Substitutions in a nanobody against a bacterial DUF5659 domain-containing protein

The starting design was a 114-residue nanobody, modelled with its CDR2 lying across a mostly helical face of a bacterial DUF5659 domain-containing protein.

Target sequence: MERAKEFTTSDLYLTSAISILLKIKPDFIVKNNRTLFVFQVSNDLYQAMSDFNSGVAINAYDFSQMIKRMRSEMITRRDMKNNNGRH

Starting nanobody: QVQLVESGGGLVQVGGSLRLSCVVSGSISGSSFLGWYRQAPGKRREMVADIFSSGFAYYAGSVKGRFTISRDNAKKTSYLQMNNVKPEDTGVYYCRLFDGSVYWGQGTQVTVSS

Backbone model:
């Protein structure tokens, strides 16, 4: 089985922009108590990154709220990992 | 003070539709996030959809194109329209509110049968 390609980043702003442009959430992985953001590589992902790098307009309120949301997920994922052994 | 009550869960056939509701009691801020998560037995709770007070919505890849989240700010209610359901959609669905603090509902069971 061919392994699906993944794009991993710690960049909160890039992640938030991709999520806005594609209307999709990233996957999250936790390494050394840090949360990383993961997207499946696709033509849509490349287009979103290209659009963002080219200065595509993004609704300012939605972008700010997405940043807040992704930061909240970082905290939630860290806390879930820390609490798994305590229940 | 803040409480979330989910409703609308139940048994649904593969390919069918179901609509979940979540009513928030108490005060919520104007910049709140309403969302839906789900948990299948033996699996971790995963995000399904999230919606901002502006109406902007985004989804987990596994449900995008099949599920639609919406909200009615006047009624303090979020909705999850589940269309073309699949067996892997089975689980307990939780409403989530974020308005500086995180609040969860008690969950509503959705079971997809053939």
């Amino acid at each position: 089985m061919e392994r699906a390609k993944e794009f991993t980043t710690s960049d909160l702003y890039l992640t938030s922009a991709i999520s806005i442009l594609l209307k999709i959430k990233p996957d999250f992985i936790v390494k050394n108590n840090r949360t990383l953001f993961v997207f499946q590589v696709s033509n849509d992902l490349y287009q979103a990154m290209s659009d963002f790098n080219s200065g595509v307009a993004i609704n300012a309120y939605d972008f700010s709220q997405m940043i807040k949301r992704m930061r909240s997920e970082m905290i939630t994922r860290r806390d879930m990992k820390n609490n798994n052994g305590r229940h | 003070q803040v409480q979330l009550v989910e409703s609308g869960g139940g048994l649904v056939q593969v390919g069918g539709s179901l609509r979940l509701s979540c009513v928030v009691s108490g005060s919520i801020s104007g910049s709140s996030f309403l969302g839906w998560y789900r948990q299948a037995p033996g699996k971790r709770r995963e995000m399904v959809a999230d919606i901002f007070s502006s109406g902007f919505a985004y989804y987990a890849g596994s449900v995008k194109g099949r599920f639609t989240i919406s909200r009615d700010n006047a009624k303090k209610t979020s909705y999850l329209q589940m269309n073309n359901v699949k067996p892997e959609d089975t689980g307990v669905y939780y409403c989530r509110l974020f308005d500086g603090s995180v609040y969860w509902g008690q969950g509503t069971q959705v079971t997809v049968s053939s």

Numbering is sequential along each chain and follows no antibody scheme. Binder F52, F56 and Y58 covered a patch that included target I20, D62, M66 and the K23 to K25 loop. Binder S53 and S54 met target Y61 and D62, while binder D50 and Y37 engaged target R69. All structures and outcomes here were computed, and none was tested in the lab. Each variant was compared with the parent, the best design up to that point.

1. The first substitution was Y to I at position 59 in CDR2, where the binder backbone hydrogen bonded to the backbone of target K23 and K25. Predicted binding was much weaker, and the variant had no reliable pose. Isoleucine can make the same backbone bonds, so the tyrosine side chain may have helped hold this segment in shape.

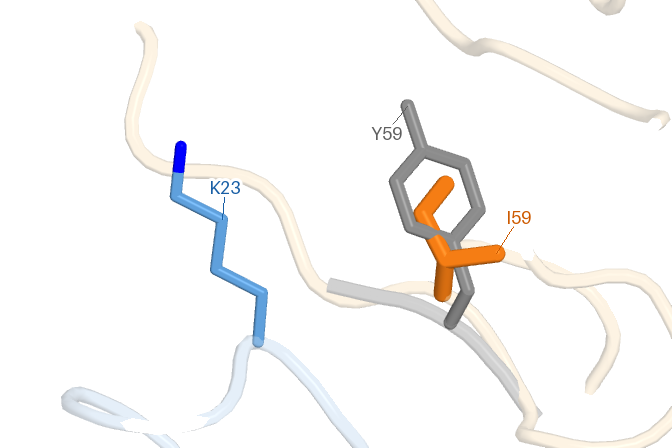
Y to I at position 59 near target K23, overlaid on the parent's pose, with the old side chain gray, the new one orange and target residues blue. Only one of the repeated predictions is pictured each time, with dashes for its possible hydrogen bonds; the text follows the consensus of the predictions, so the two can differ.

2. Binder S54 rested against target Y61 and hydrogen bonded to D62. Changing S to K at position 54 was predicted to be strongly deleterious, with no dependable placement of the binder. Lysine might seem a good partner for aspartate, but it was probably too long to replace serine's close hydrogen bond.

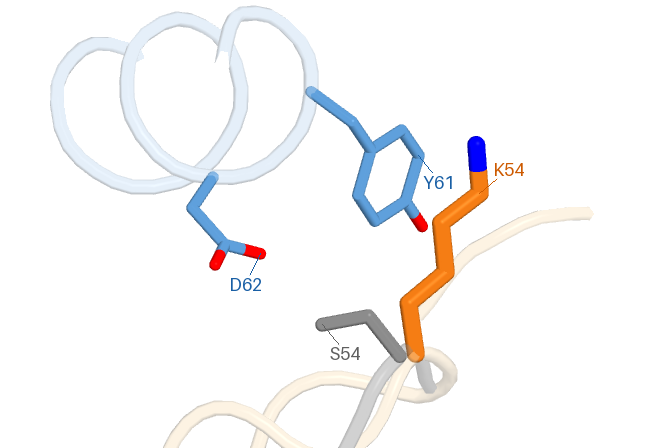
S to K at position 54 beside target Y61 and D62, overlaid on the parent's pose.

3. This variant combined F to Y at position 52, which lay against target D62, Q65 and M66, with F to L at position 98 in CDR3, which touched target S72. Predicted binding was far weaker and the pose uncertain. The added hydroxyl may have fitted poorly in a packed site, though the leucine could also have contributed.

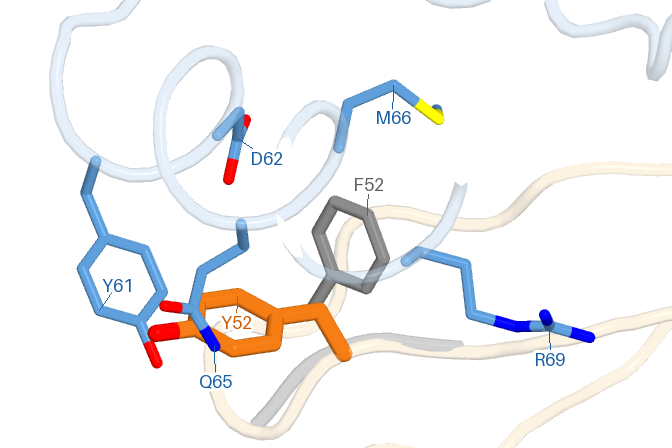
F to Y at position 52 near target D62, Q65 and M66, overlaid on the parent's pose.

4. Next came F to Y at position 56 and Y to H at position 58. The former residue packed against target I20, K23 and D62, the latter against the K23 to K25 loop, M66 and M70. The pair was predicted to be highly deleterious, and no trustworthy pose emerged. Both rings became more polar, which plausibly suited this partly hydrophobic patch poorly.

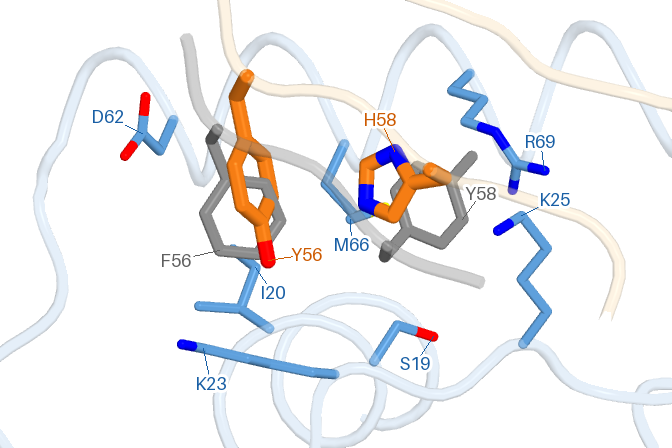
F to Y at position 56 and Y to H at position 58, with target I20, K23, K25 and M66.

5. G to S at position 30, a CDR1 residue that only grazed target Y61, accompanied Y to F at position 58, on the target's loop and methionines. Predicted binding was stronger, and this became the parent. S30 still only brushed Y61, and F58 kept the tyrosine's contacts, suggesting that the ring did the packing. The contacts did not explain the gain or show which substitution caused it.

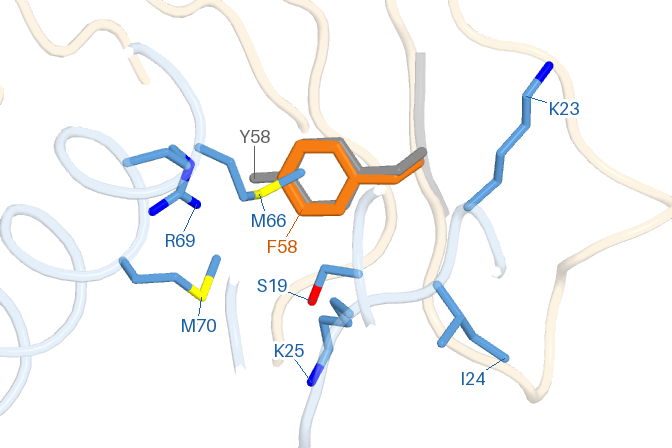
Y to F at position 58 among target K23, I24, K25, M66 and M70.

6. F to D at position 33 replaced a CDR1 ring lying on target Q65, K68 and R69, while F to Y at position 58 restored the tyrosine on the loop and methionines. Together they were predicted to be beneficial and were carried forward. D33 hydrogen bonded to Q65, and Y58 kept the ring's contacts except M70. An acid may suit the neighborhood of K68 and R69, but its effect was not isolated.

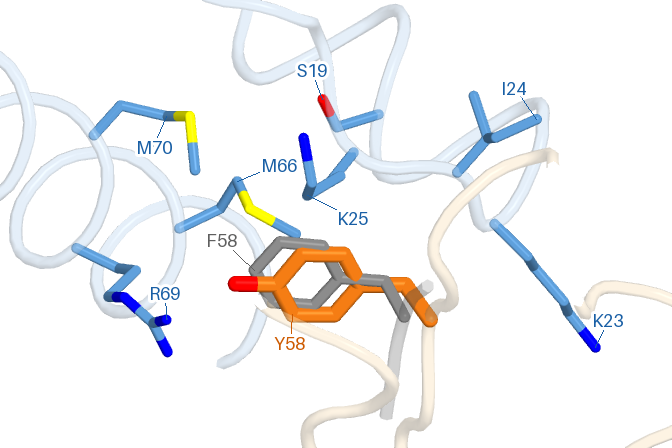
F to Y at position 58, with target K23, I24, K25, M66 and M70.

7. F to Y at position 52, against target D62, Q65 and M66, was now paired with A to S at position 57, which scarcely reached target K23. Predicted binding was much weaker, with no convincing pose. Both variants carrying Y52 had fared badly, which cast suspicion on the hydroxyl, although it was never tested alone.

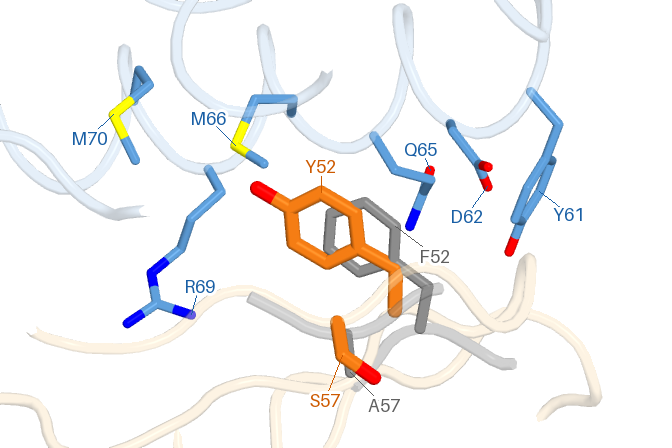
F to Y at position 52 and A to S at position 57 near target D62, Q65 and M66, overlaid on the parent's pose.

8. Binder D50 formed a salt bridge with target R69, and binder Y59 paired with the target loop's backbone. D to K at position 50 with Y to I at position 59 was predicted to be severely deleterious, leaving the pose unresolved. Lysine would be expected to repel R69, but I59 alone had already been enough for such a loss.

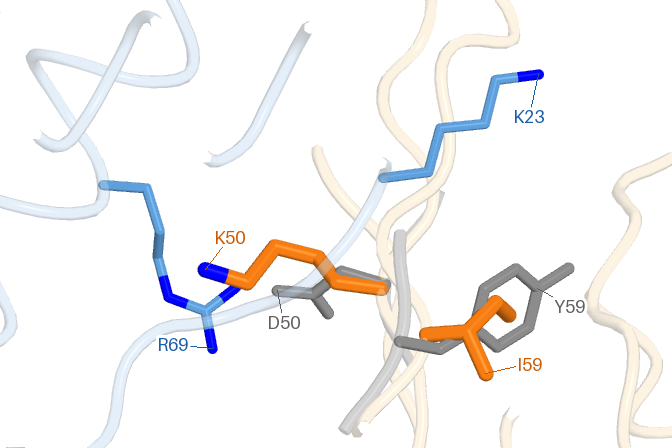
D to K at position 50 and Y to I at position 59, with target K23 and R69, overlaid on the parent's pose.

9. S to F at position 53 replaced a CDR2 serine that hydrogen bonded to target Y61. Predicted binding was far weaker, and the binder could not be placed with confidence. Losing that bond may have mattered in this parent, though there were no new contacts to confirm it.

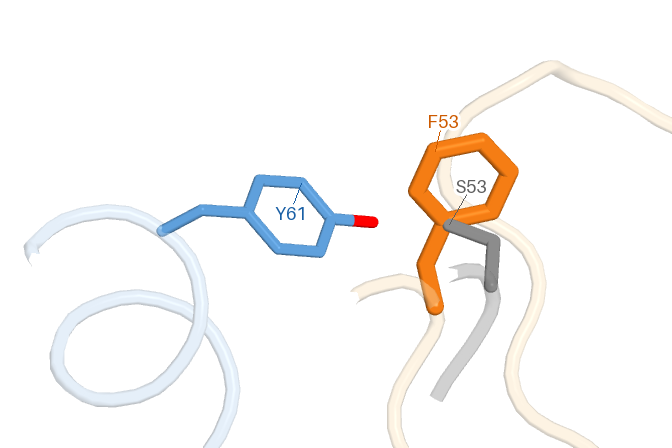
S to F at position 53 beside target Y61, overlaid on the parent's pose.

10. Y to T at position 59 again altered the residue paired with the backbone of target K23 and K25. Here predicted binding was weaker. T59 kept the backbone bonds, while binder K64 stopped packing against target K23 and hydrogen bonded to the backbone of target L22. As with isoleucine, a small branched residue may have supported this segment less well than tyrosine.

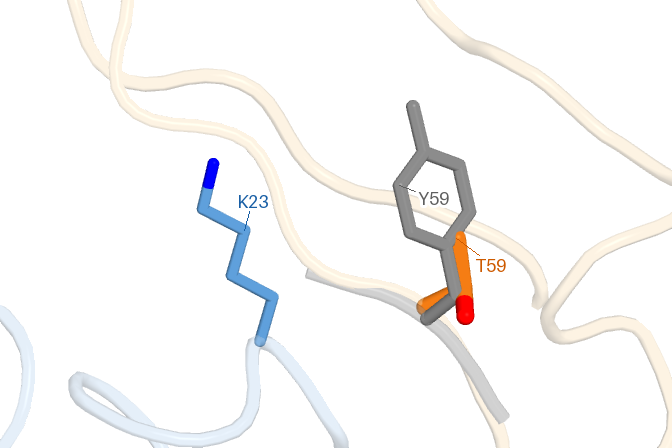
Y to T at position 59 near target K23.

11. F to Y at position 56, on target I20, K23 and D62, came with R to P at position 96, a CDR3 arginine close to the like-charged target R69. The combination was predicted to be strongly deleterious and gave no reliable pose. Any relief of repulsion was perhaps outweighed by proline distorting the backbone or by the hydroxyl on Y56.

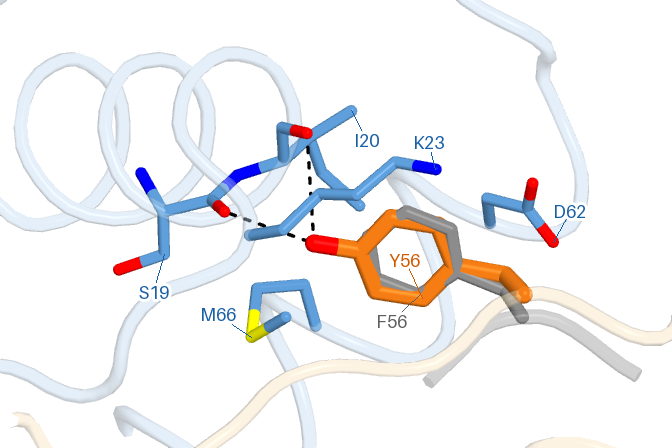
F to Y at position 56 among target S19, I20, K23, D62 and M66.

12. Binder S31 lay against target Y61 and made a backbone hydrogen bond to Q65, while binder A57 only skimmed target K23. With S to G at position 31 and A to L at position 57, predicted binding was much weaker. The nanobody adopted a different pose, in which neither residue held a consistent contact. A looser CDR1 or added bulk in CDR2 could have been responsible.

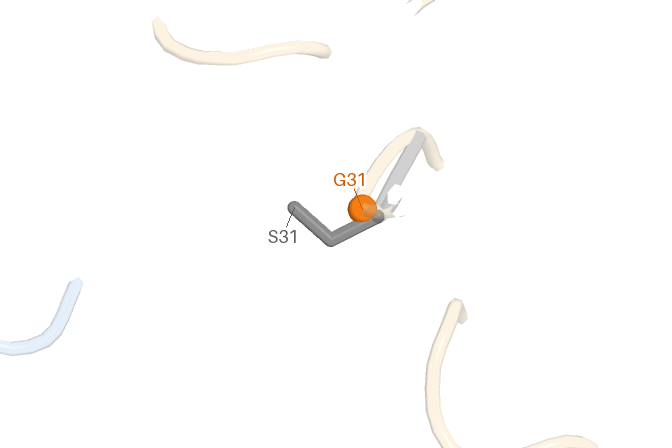
S to G at position 31, with the parent overlaid on the new pose and no target residue close enough to draw.

13. By now binder F98 in CDR3 had no persistent target contact. F to D at position 98 was predicted to be beneficial, giving a new parent. D98 made no lasting contact either, so the contacts did not explain the gain. Negative charge near target K68, or removal of an unused hydrophobic ring, may have helped.

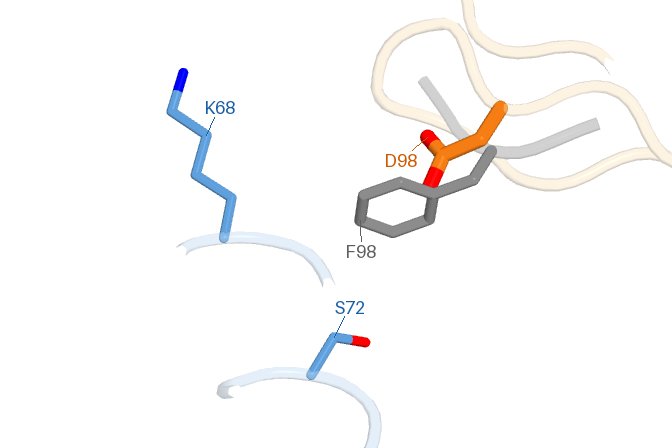
F to D at position 98 near target K68 and S72.

14. S to F at position 53 was tried on this parent, again replacing the serine bonded to target Y61. This time it was predicted to be about neutral, and it was not kept. F53 only grazed Y61, and binder R44 lost its contact with target M80. The hydrogen bond thus seemed dispensable with D98 present, though the contacts did not reveal why.

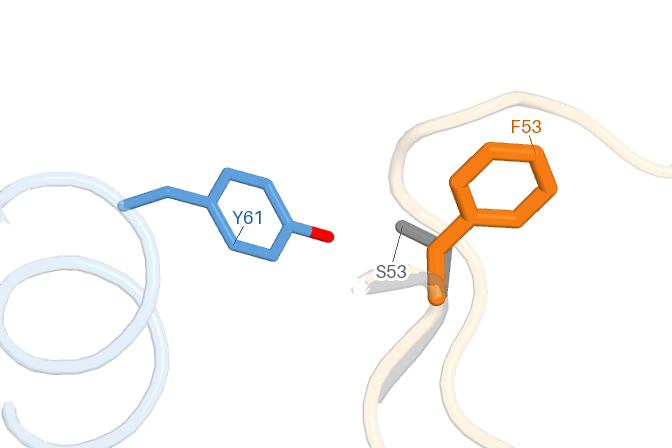
S to F at position 53 beside target Y61.

15. This variant carried S to N at position 54, which met target Y61 and D62, and A to Q at position 57, at the fringe of target K23. Predicted binding was far weaker. Yet N54 kept both the packing and the hydrogen bond, and Q57 remained marginal, so the contacts did not account for the loss. Larger side chains may have strained CDR2.

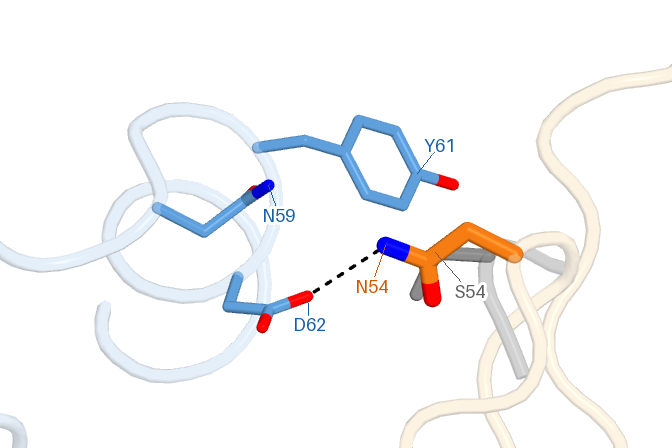
S to N at position 54 near target N59, Y61 and D62.

16. D to K at position 50, the partner of target R69, was combined with Y to I at position 58, which covered the target loop and M66. The result was predicted to be highly deleterious, with no credible pose. Charge reversal, loss of the flat ring, or both could explain it.

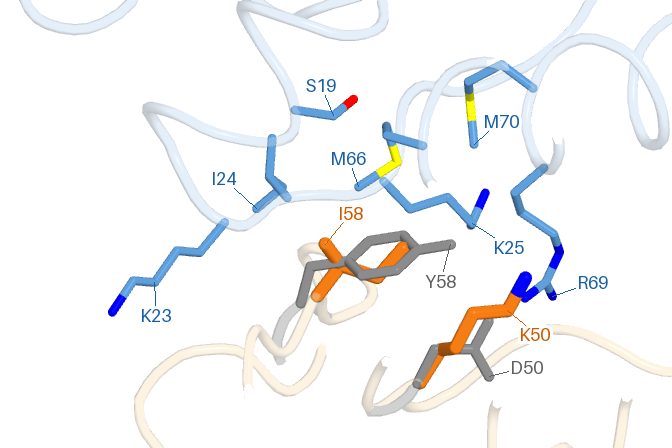
D to K at position 50 and Y to I at position 58, with target K23, K25, M66 and R69, overlaid on the parent's pose.

17. Y to D at position 58 and Y to F at position 59 changed the ring on the target loop and M66, along with its backbone-paired neighbor. Predicted binding was much weaker and the placement uncertain. Aspartate seemed the likelier cause, since it cannot cover I24 and M66 as a ring does, but the substitutions were not separated.

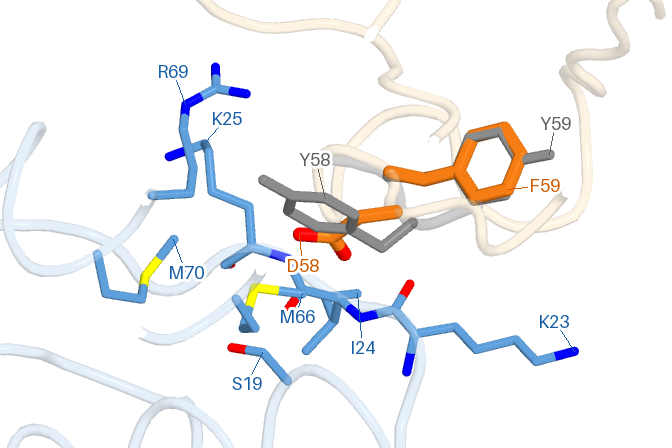
Y to D at position 58 and Y to F at position 59 near target K23, I24, K25 and M66, overlaid on the parent's pose.

18. F to V at position 56 shortened the side chain lying on target I20, K23 and D62. It was predicted to be strongly deleterious, and no dependable pose was found. Valine is also hydrophobic, so the site probably needed the size and shape of phenylalanine.

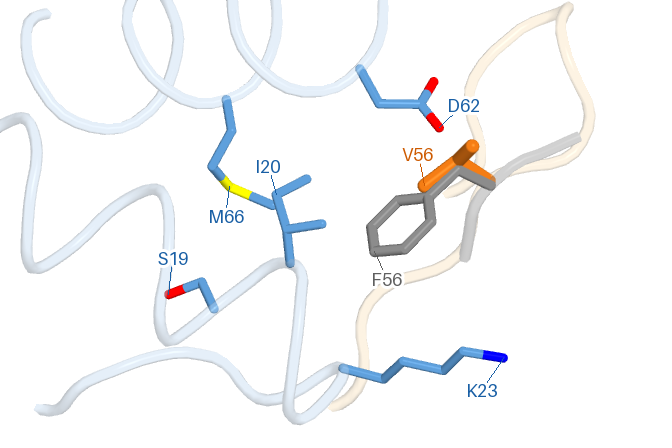
F to V at position 56 near target I20, K23 and D62, overlaid on the parent's pose.

The best design was variant 13, which differed from the start by G to S at position 30, F to D at position 33 and F to D at position 98. Its predicted binding was much stronger than the starting design's, and its interface was modelled with confidence.

Final nanobody: QVQLVESGGGLVQVGGSLRLSCVVSGSISSSSDLGWYRQAPGKRREMVADIFSSGFAYYAGSVKGRFTISRDNAKKTSYLQMNNVKPEDTGVYYCRLDDGSVYWGQGTQVTVSS

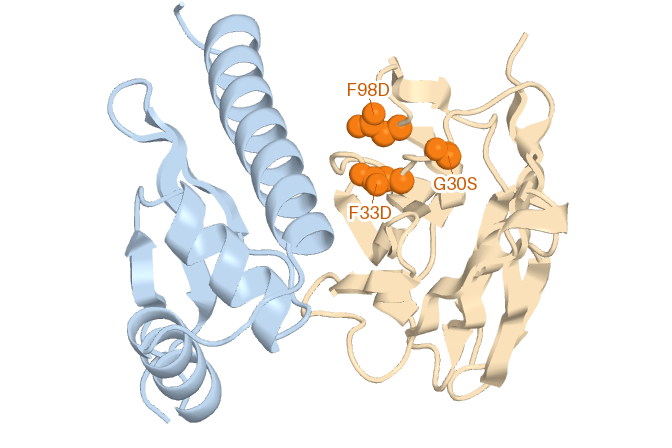
The final complex, with the target pale blue, the binder pale orange and side chains that differ from the start as orange spheres.

The predictions favored keeping the binder's CDR2 intact: phenylalanine at 52 and 56 over the target's I20, D62 and M66 patch, tyrosine or phenylalanine at 58 against its K23 to K25 loop, and tyrosine at 59 for the backbone pairing. They also favored serine at 54 for target D62 and aspartate at 50 for target R69, which binder Y37 engaged along with E73. Serine at 53 was the safer choice, since tolerance of phenylalanine depended on the parent.

The predicted gains came outside CDR2, with serine at 30 and aspartate at 33 and 98 near the target's basic K68 and R69, though only D98 was tested alone. The predictions argued against lysine at 54, valine at 56 and branched residues at 59. On evidence from paired substitutions only, they also disfavored lysine at 50, tyrosine at 52 or 56, histidine, isoleucine or aspartate at 58, and anything larger than alanine at 57.